The starting design was an antibody Fv set against nucleoid-associated protein HY723_00270 from a Chloroflexota bacterium.

Target sequence: MGMNRDMMARLQQMQERALKAQADLAEQVVEGTAGGGAVAIAITGGLAVKWLKIDAEVVDPGDVEMLEDLVTAALNEALQKVQELQTQQIAGLAGQFGLNLPR

Starting heavy chain (HC) and light chain (LC): VH: EVKLLESGPGLVAPSESLSITCTISGFSITDYRVSWIRQPPGKGLEWLGVILTNGFTSFNSLFKSRLSITRDNSKSQVFLEMDSLQTDDTAMYYCAKTETGGGMDYWGQGTSVTVSS VL: EIVMTQSPKFMSTSIGDRVNITCKATQNIHNFLTWYQQKPGQSPQALIFLASKRFTGVPARFTGSGSGTDFTLTINNVKSEDLADYFCLQLFQTQTTFGSGTKLEIK

Modelled complex:
Amino acid sequence: MGMNRDMMARLQQMQERALKAQADLAEQVVEGTAGGGAVAIAITGGLAVKWLKIDAEVVDPGDVEMLEDLVTAALNEALQKVQELQTQQIAGLAGQFGLNLPR
Amino acid sequence: EVKLLESGPGLVAPSESLSITCTISGFSITDYRVSWIRQPPGKGLEWLGVILTNGFTSFNSLFKSRLSITRDNSKSQVFLEMDSLQTDDTAMYYCAKTETGGGMDYWGQGTSVTVSS
Amino acid sequence: EIVMTQSPKFMSTSIGDRVNITCKATQNIHNFLTWYQQKPGQSPQALIFLASKRFTGVPARFTGSGSGTDFTLTINNVKSEDLADYFCLQLFQTQTTFGSGTKLEIK
């Protein structure tokens, strides 16, 4: 039937766009920092760590807690940026298919 | 000798865009971060954003939707753009060298921007 | 967002006095606290970094103390050229924030 074929074509298009959006997200890189840049971490939208950089001046064997807090803060910032990318991607897909998602 | 010099339009009409250039000498903008800060008349300092040594940017969440920071490494210049200006965007605008762990250690003299009809 | 609260907002003092300006953070920022001085009509100038270290050229009468959430800038033997606004800055997070400021006047 023509309506069934048109529906299947739209579903295939939607699936293809979703797969591309997922692949694009996995390639996007965000950076989180802490301590005025003393710690920086880069992660992908797919949650893979690209790199971690630590300034030697914040590495103090007598104060490991400070380094732990800096790394935690940098990672949390990077993760927040990933969440923002994921939200933007979902909104973009919804717009392409004529959906308005609640915020 | 480290120097930063802001150059902007002075007067901007409401709803228009702002573009300010920070011209830098005495350090490489690929080695140190550059921040943008503003100060409304008679008020405190507001951090706007930063461009990192690798060119990635981060912005104050209050201004994020209206801000863009870019650079031209060959000209040693950093650019601030802000959209949809209103009268409460009237301020002195500064660029500053940002030191790891130390904050903004060298500031430009600032450029005054007035948003008025 | 880490909020930095300064006190007092305004202080009037005499030459030779000792002045304390405080800055309080809403969460632990360890020692990632910088103090600035802004003289009338000038850009801010950095005084103290990492809570207690003086920038090059800053007179020894300026000292910083504290860690965690409570910080103090002390000005010993106040001079007429110390007439300025003073700001703290946290840089533990990239979303860096200034304190509200303290205006110091000299009697």
């Amino acid at each position: 039937m023509g309506m069934n074929r048109d529906m299947m074509a739209r579903l295939q298009q939607m699936q293809e766009r979703a797969l591309k959006a997922q692949a694009d997200l996995a390639e996007q890189v965000v950076e989180g920092t802490a301590g005025g840049g003393a710690v920086a971490i880069a992660i992908t939208g797919g949650l893979a760590v690209k790199w971690l950089k630590i300034d030697a001046e914040v590495v103090d064997p007598g104060d490991v807690e400070m380094l732990e807090d800096l790394v935690t803060a940098a990672l949390n910032e990077a993760l927040q940026k990933v969440q923002e990318l994921q939200t933007q991607q979902i909104a973009g897909l919804a717009g392409q298919f004529g959906l308005n998602l609640p915020r | 000798e480290v120097k930063l010099l802001e150059s902007g339009p002075g007067l901007v009409a409401p709803s228009e865009s702002l573009s300010i250039t920070c011209t830098i000498s005495g350090f490489s903008i690929t080695d140190y971060r550059v921040s943008w800060i503003r100060q409304p008349p008679g008020k405190g300092l507001e951090w706007l954003g930063v461009i990192l040594t690798n060119g990635f940017t981060s912005f104050n969440s209050l201004f994020k939707s209206r801000l863009s920071i870019t650079r031209d490494n060959s000209k040693s210049q950093v650019f601030l753009e802000m959209d949809s200006l209103q009268t409460d965007d009237t301020a002195m605008y500064y660029c500053a060298k940002t030191e790891t762990g130390g904050g903004m250690d060298y500031w430009g003299q600032g450029t005054s921007v007035t948003v008025s009809s | 967002e880490i909020v930095m609260t300064q006190s007092p907002k305004f202080m009037s003092t005499s030459i030779g006095d000792r002045v304390n300006i405080t800055c309080k953070a809403t969460q632990n920022i360890h020692n990632f606290l910088t103090w600035y001085q802004q003289k009338p009509g000038q850009s801010p100038q950095a005084l103290i970094f990492l809570a207690s270290k003086r920038f090059t050229g800053v007179p020894a009468r300026f000292t910083g103390s504290g860690s965690g959430t409570d910080f103090t800038l002390t000005i010993n033997n106040v001079k007429s050229e110390d007439l300025a606004d003073y700001f703290c800055l946290q840089l533990f997070q990239t979303q860096t924030t200034f304190g509200s400021g303290t205006k110091l006047e000299i009697k």

All structures and binding outcomes here came from computed predictions, not measurements. Numbering is sequential along each chain rather than by an antibody scheme, and binder residues are marked HC or LC.

The Fv sat over a target loop formed by Gly35, Gly36 and Gly37, whose backbone made hydrogen bonds with HC Arg33 and the backbones of LC Leu91 and LC Phe92. On one side, LC His30, LC Phe32 and LC Phe92 covered the target helix bearing Met66, Asp69, Leu70 and Ala73. On the other, CDR-H2 lay across target Val29 and Glu31 in a strand.

Design 1 changed HC Asn54 to Ile and HC Glu99 to Thr. Set against the starting design, it was predicted to be a far weaker binder. HC Asn54 in CDR-H2 had made a hydrogen bond to target Glu31, which an isoleucine side chain cannot do, while HC Glu99 in CDR-H3 had only grazed target Gly36. The variant could not be placed reliably, so the missing bond was only a possible cause.

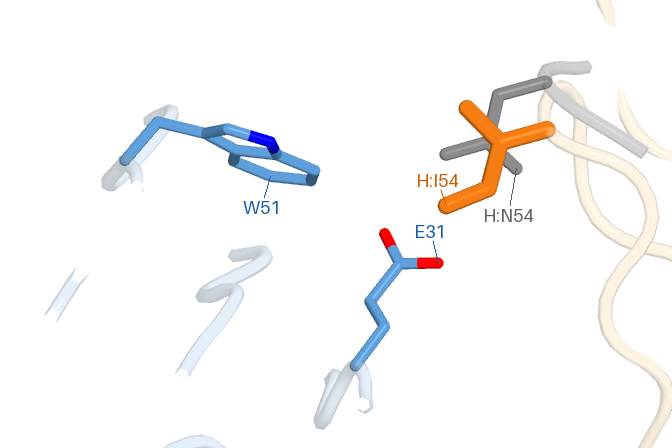
HC Asn54 to Ile near target Glu31 and Trp51, with the old side chain in gray, the new one in orange and target residues in blue. Each close-up shows one of several predicted models, with close polar atoms joined by dashes; the text follows the consensus of the predictions, so the two can differ.

Design 2 changed HC Gly101 to Asp, LC His30 to Asn and LC Phe32 to Leu. Versus the starting design, it was modelled as much the weaker binder. No dependable pose emerged. The CDR-L1 mutations removed rings that had rested on target Met66, and the aspartate put a charge beside the glycine loop of a largely acidic site. Either change may have contributed.

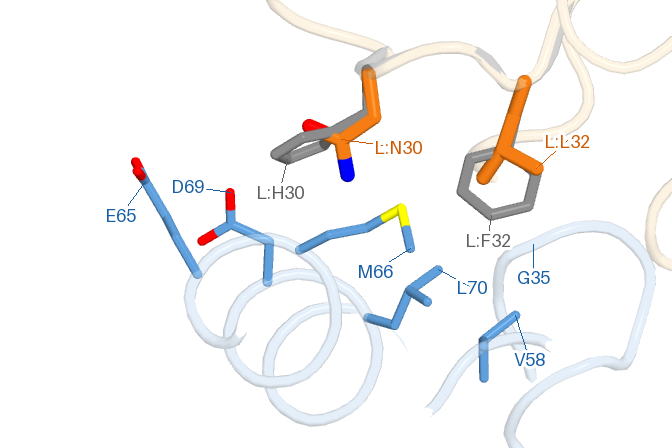
LC Phe32 to Leu and LC His30 to Asn, overlaid on the earlier pose near target Met66, Asp69 and Leu70.

Design 3, with HC Glu99 to Tyr and LC Phe92 to Leu, was predicted to be strongly affinity-lowering. LC Phe92 in CDR-L3 had lain against target Asp69, Leu70 and Ala73, a surface that leucine might cover less fully. The bulky tyrosine could also have crowded the glycine loop, but the pose was too uncertain to tell.

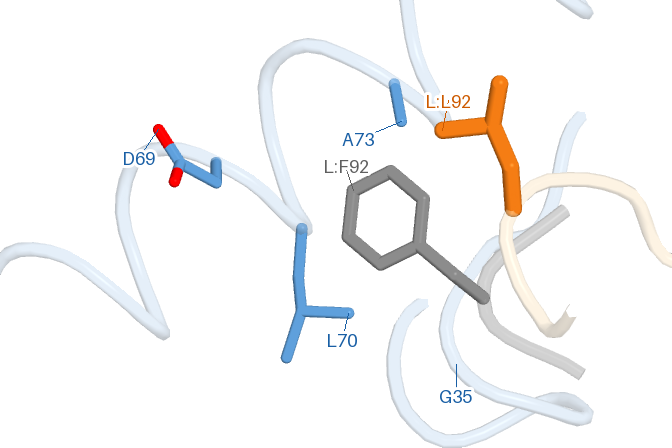
LC Phe92 to Leu beside target Gly35, Asp69, Leu70 and Ala73.

Design 4 changed HC Arg33 to His, LC Phe32 to Lys and LC Phe92 to Tyr. Our model estimated that these mutations greatly diminished binding. It found no settled pose. Histidine may have been too short to replace the arginine's bonds to target Gly36 and Gly37, while lysine and tyrosine brought polar groups to a mostly nonpolar part of the helix. The starting design remained the working design.

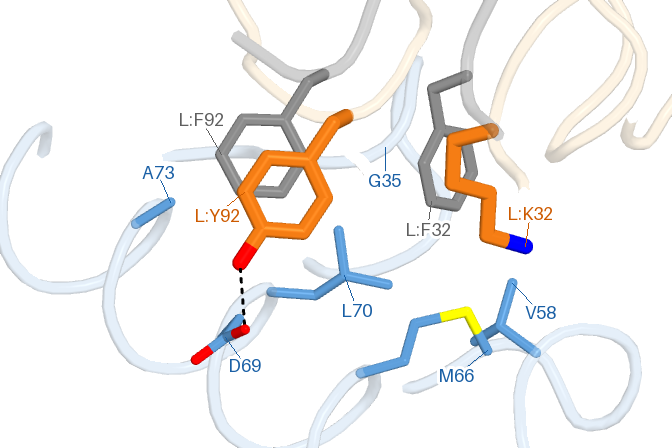
LC Phe92 to Tyr and LC Phe32 to Lys near target Met66, Asp69, Leu70 and Ala73.

Design 5 changed HC Gly101 to Ala and LC Leu91 to Ile. With these engineered in, the Fv was predicted to be a tighter partner. Where glycine had only brushed the loop, HC Ala101 formed a backbone hydrogen bond with target Gly36, perhaps because alanine restricted the flexibility of CDR-H3. LC Ile91 kept the leucine's contacts, and HC Ser58 gained a hydrogen bond to target Lys81. Both mutations entered the working design.

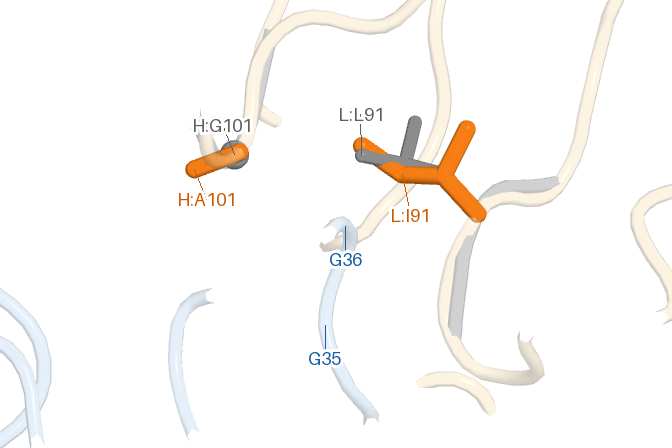
LC Leu91 to Ile and HC Gly101 to Ala at target Gly35 and Gly36.

For design 6, with HC Thr100 to Phe, LC Phe32 to Leu and LC Ile91 to Leu, expected binding was far weaker than the working design's. HC Phe100 settled against target Ala38, Glu57 and Val58, but LC Leu32 lacked the former ring's contacts with target Gly35 and Val58. The backbone bonds from LC position 91 and HC Ala101 to the glycine loop disappeared, suggesting that the new packing came at the expense of the central grip.

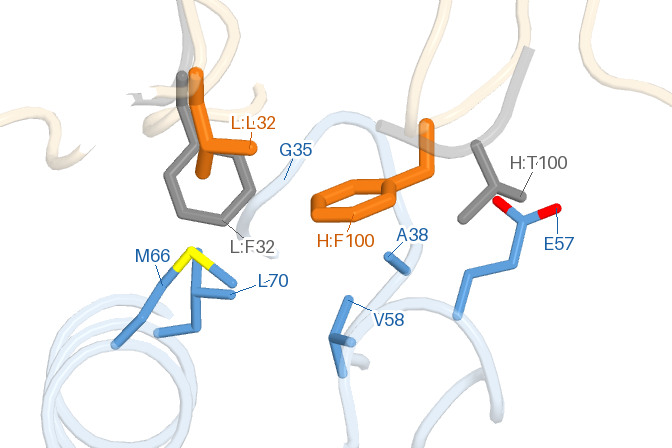
HC Thr100 to Phe and LC Phe32 to Leu near target Ala38, Glu57, Val58 and Met66, with the old binder overlaid on the new pose.

Design 7 changed LC Phe32 to Ile, LC Phe92 to Lys and LC Thr94 to Ala. Set against the working design, it was a far weaker binder in the prediction. It could not be positioned with confidence. The mutations stripped aromatic cover from the target helix and removed the hydroxyl that had bonded to target Thr33 and Glu77, both plausible costs.

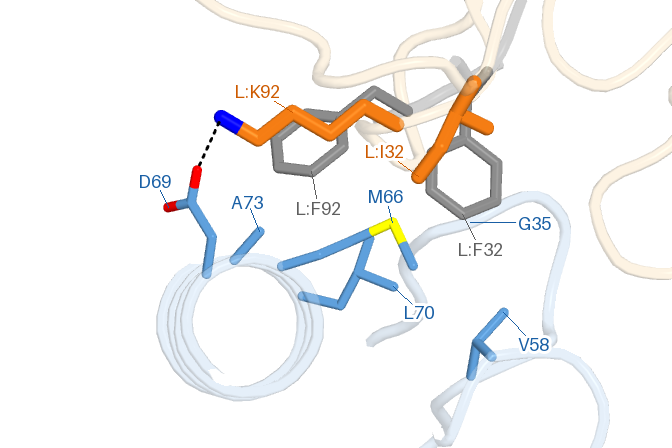
LC Phe92 to Lys and LC Phe32 to Ile near target Val58, Met66, Leu70 and Ala73.

Design 8 changed HC Thr100 to Ser, LC Asn31 to Lys and LC Thr94 to Ser. Versus the working design, it was modelled as the stronger binder. HC Ser100 turned a glancing contact with target Asp55 into a hydrogen bond, and LC Lys31 leaned on target Met66. LC Ser94 kept the bond to target Glu77 but not those to Thr33, and HC Ser58 lost its bond to target Lys81. Target Glu57 gained packing from LC Leu50 and a salt bridge with LC Lys53. Closer engagement of this acidic edge may have outweighed the losses, and all three mutations were carried forward.

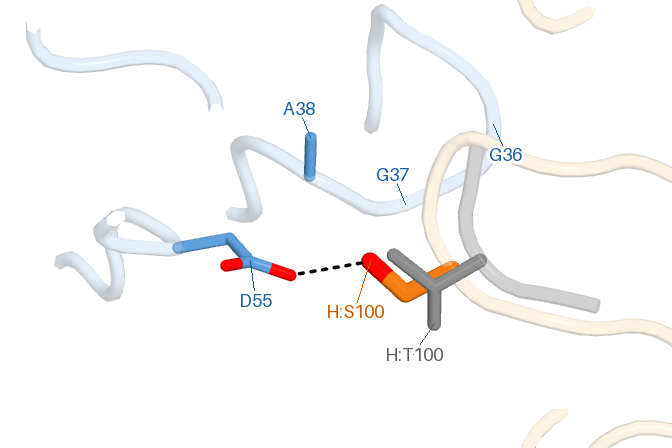
HC Thr100 to Ser beside target Gly36, Gly37, Ala38 and Asp55.

Design 9, with HC Asn54 to Thr, HC Ser58 to Asp and LC Gln93 to Met, was predicted to be affinity-enhancing. HC Thr54 preserved the hydrogen bond to target Glu31. HC Asp58 exchanged a hydrogen bond with target Glu77 for a salt bridge with Lys81, although it lay close to that glutamate's like charge. LC Met93 lightly touched target Ala73, where glutamine had made no lasting contact. Their separate contributions were unresolved, and all three joined the working design.

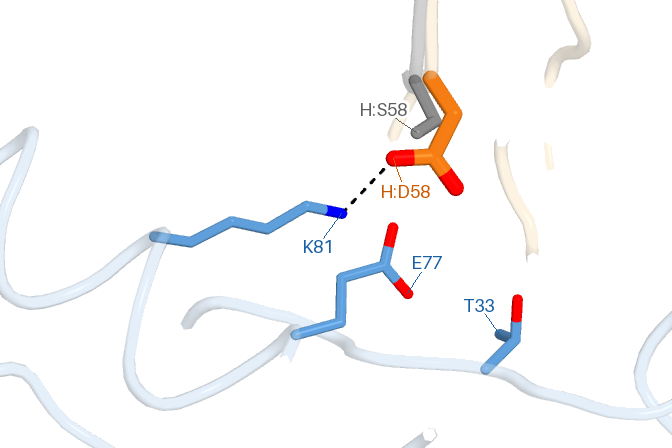
HC Ser58 to Asp near target Thr33, Glu77 and Lys81.

Design 10 changed HC Thr98 to Leu, LC Phe32 to Leu and LC Ser94 to Thr. Our model estimated that binding was essentially unchanged. HC Leu98 made a new contact with target Gly36, and LC Thr94 regained the bonds to target Thr33. Against this, LC Leu32 fell short of target Val58, and the salt bridge to target Glu57 was lost. Leucine was thus tolerated at LC position 32 in this combination, but the mutations were not retained.

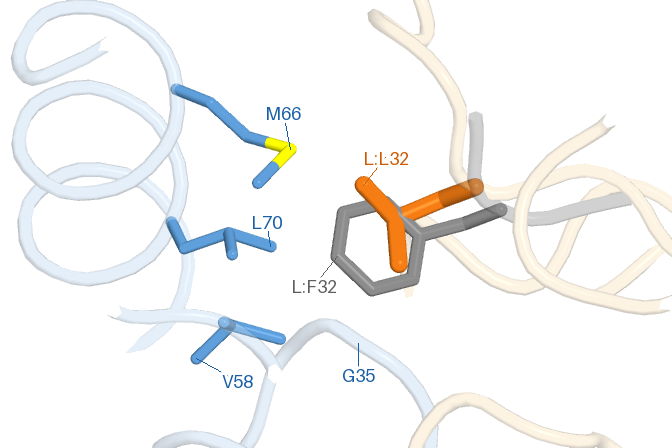
LC Phe32 to Leu among target Gly35, Val58, Met66 and Leu70.

Design 11 changed HC Phe56 to Arg, HC Ala101 to Ser and LC His30 to Glu. With these built in, the Fv was predicted to be a much looser partner. LC Glu30 replaced a hydrogen bond to target Asp69 with a close, presumably repulsive, pairing of negative charges. HC Ser101 lacked the alanine's backbone bond, which in the working design went to target Gly35. HC Arg56 formed a salt bridge with target Glu31, but HC Leu52 and HC Thr54 lost their hold on that residue.

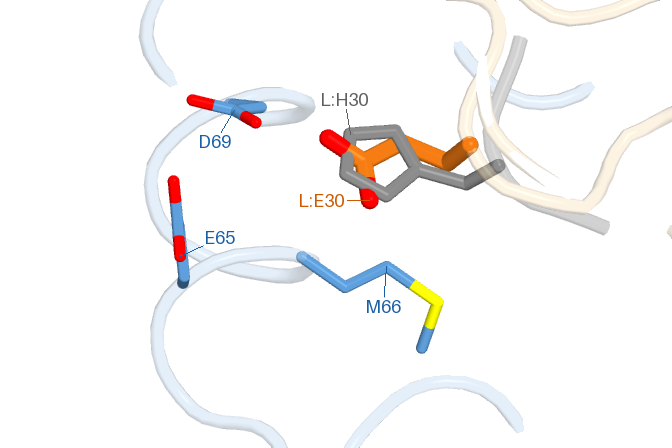
LC His30 to Glu near target Glu65, Met66 and Asp69.

For design 12, with HC Asp58 to Ser, HC Ser100 to Thr and LC Ile91 to Leu, expected binding was on par with the working design's. HC Ser58 replaced the salt bridge with hydrogen bonds to target Glu77 and Lys81, and LC Leu91 kept the backbone bonds to the loop. CDR-H3 lost its bonds to target Gly35, Ala38 and Asp55, possibly offset by a new salt bridge from LC Lys31 to target Glu57. These reversions were not adopted.

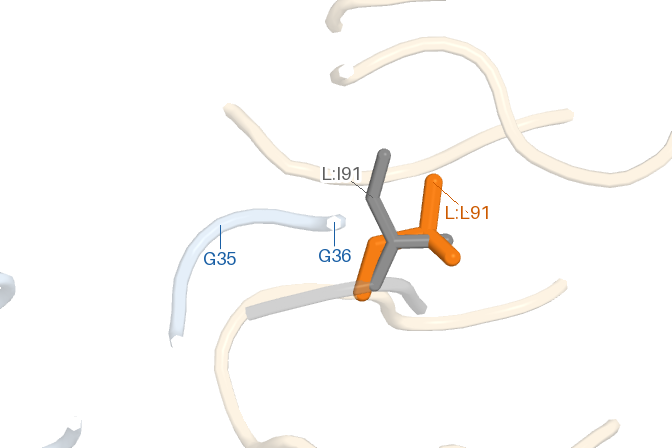
LC Ile91 to Leu at target Gly35 and Gly36.

Design 13 changed HC Phe56 to Val, HC Ala101 to Lys and LC Phe32 to Leu. Set against the working design, it was computed to be a weaker binder. HC Val56 only skimmed target Glu31 and no longer reached Val29. HC Lys101 lay against target Glu57 without forming a salt bridge and gave up the backbone bond to Gly35. LC Leu32 again missed target Val58. Thinner packing on both sides of the loop may have added to the cost of the lost bond.

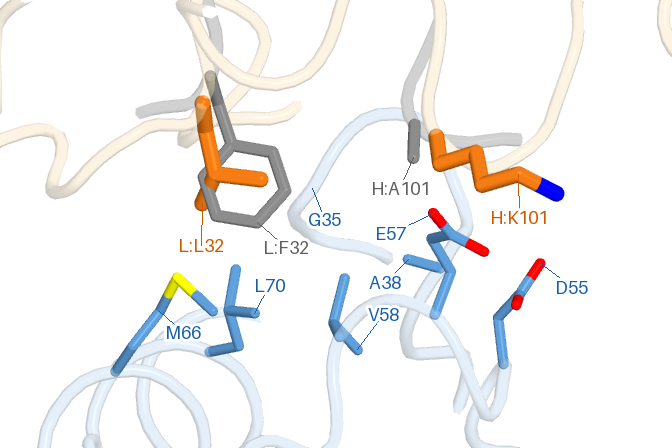
LC Phe32 to Leu and HC Ala101 to Lys near target Gly35, Glu57, Val58 and Met66.

Design 14 changed HC Asp58 to Asn, HC Ser100 to His and LC Ile91 to Arg. Versus the working design, it was modelled as the weaker binder. HC His100 rested on target Gly37, Ala38 and Asp55 without the serine's hydrogen bonds. LC Arg91 retained the backbone bonds to the loop but not the packing, and HC Asn58 held target Lys81 by a hydrogen bond instead of a salt bridge. The larger side chains may have fitted poorly around the loop.

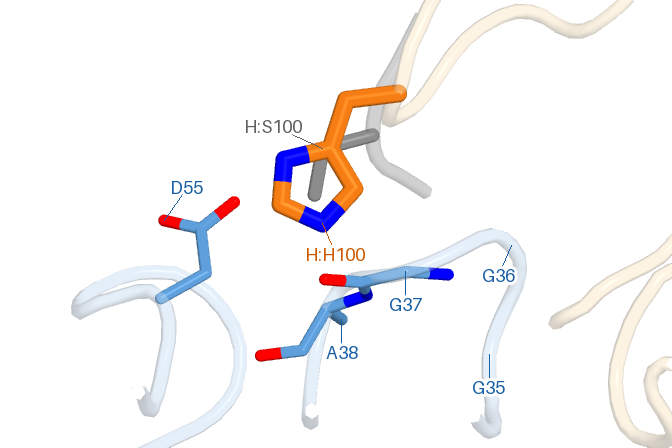
HC Ser100 to His beside target Gly37, Ala38 and Asp55.

Design 15, with HC Leu52 to Trp and LC Ser94 to Thr, was predicted to be affinity-lowering. The tryptophan spread beyond target Glu31 to Thr33 and Lys81, and LC Thr94 kept the bond to target Glu77. However, HC Thr54 and HC Ser100 lost their bonds to target Glu31 and Asp55, respectively, and HC Phe56 left target Val29. The large ring may have displaced its neighbours, although it was not tested alone.

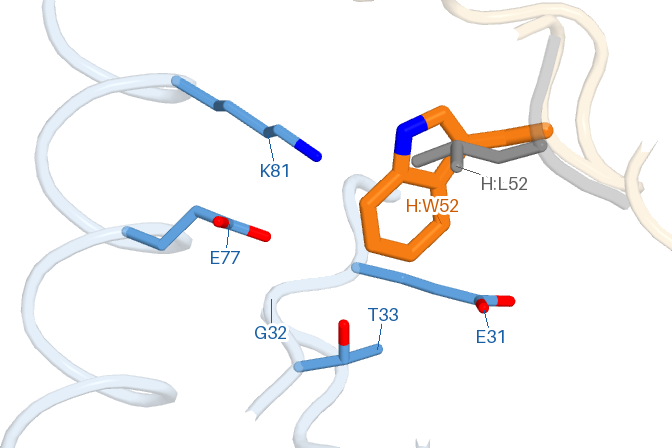
HC Leu52 to Trp near target Glu31, Thr33 and Lys81, with the old binder overlaid on the new pose.

For design 16, with HC Asp58 to His, HC Ala101 to Glu and LC His30 to Tyr, expected binding was weaker than the working design's. LC Tyr30 reproduced the histidine's contacts, which pointed to the HC mutations. HC His58 lost the salt bridge to target Lys81. HC Glu101 gave up the backbone bond to target Gly35 and brought a like charge near target Asp55, which no longer bonded to HC Ser100.

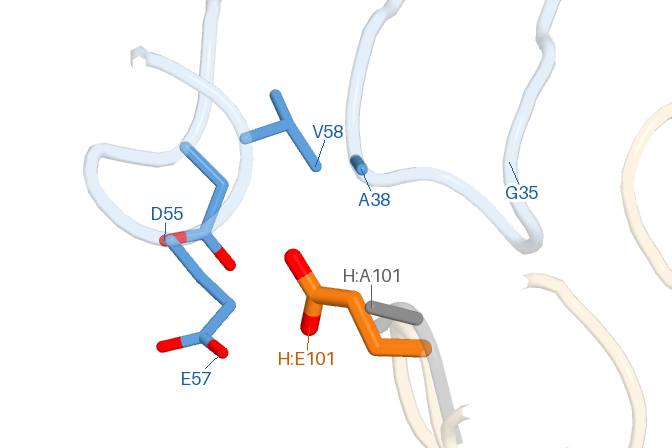
HC Ala101 to Glu near target Gly35, Ala38, Asp55 and Glu57.

Design 9 was the best overall, with a confidently modelled interface and far better predicted binding than the start. It carried HC Asn54 to Thr, HC Ser58 to Asp, HC Thr100 to Ser, HC Gly101 to Ala, LC Asn31 to Lys, LC Leu91 to Ile, LC Gln93 to Met and LC Thr94 to Ser.

Final sequence: VH: EVKLLESGPGLVAPSESLSITCTISGFSITDYRVSWIRQPPGKGLEWLGVILTTGFTDFNSLFKSRLSITRDNSKSQVFLEMDSLQTDDTAMYYCAKTESAGGMDYWGQGTSVTVSS VL: EIVMTQSPKFMSTSIGDRVNITCKATQNIHKFLTWYQQKPGQSPQALIFLASKRFTGVPARFTGSGSGTDFTLTINNVKSEDLADYFCLQIFMSQTTFGSGTKLEIK

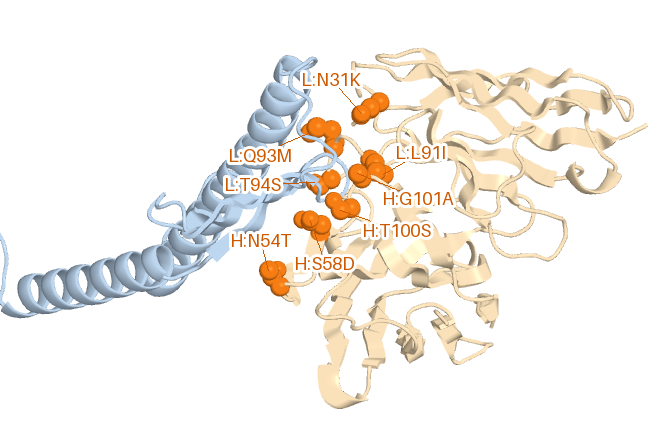
The final complex, with the target in pale blue, the binder in pale orange and side chains that differ from the start as orange spheres.

Because mutations were always made in groups, the preferences at single positions remained inferences. The predictions favored a close grip on the backbone of the target's glycine loop, using HC Arg33, isoleucine or leucine at LC position 91, and small residues such as HC Ser100 and HC Ala101. Over the helix they favored LC Phe92, a hydrogen-bonding ring such as LC His30, and a nonpolar residue at LC position 32, where phenylalanine reached further than leucine. Along the strand they favored packing from HC Leu52 and HC Phe56, with a hydrogen-bond donor at HC position 54. At the rim, they favored a hydroxyl at LC position 94 for target Glu77, aspartate or serine at HC position 58 for target Lys81, and an LC lysine near target Glu57. They disfavored acidic side chains facing target Asp55 or Asp69, lysine at LC positions 32 and 92, and added bulk at HC positions 52, 100 and 101, where extra packing repeatedly came with lost hydrogen bonds.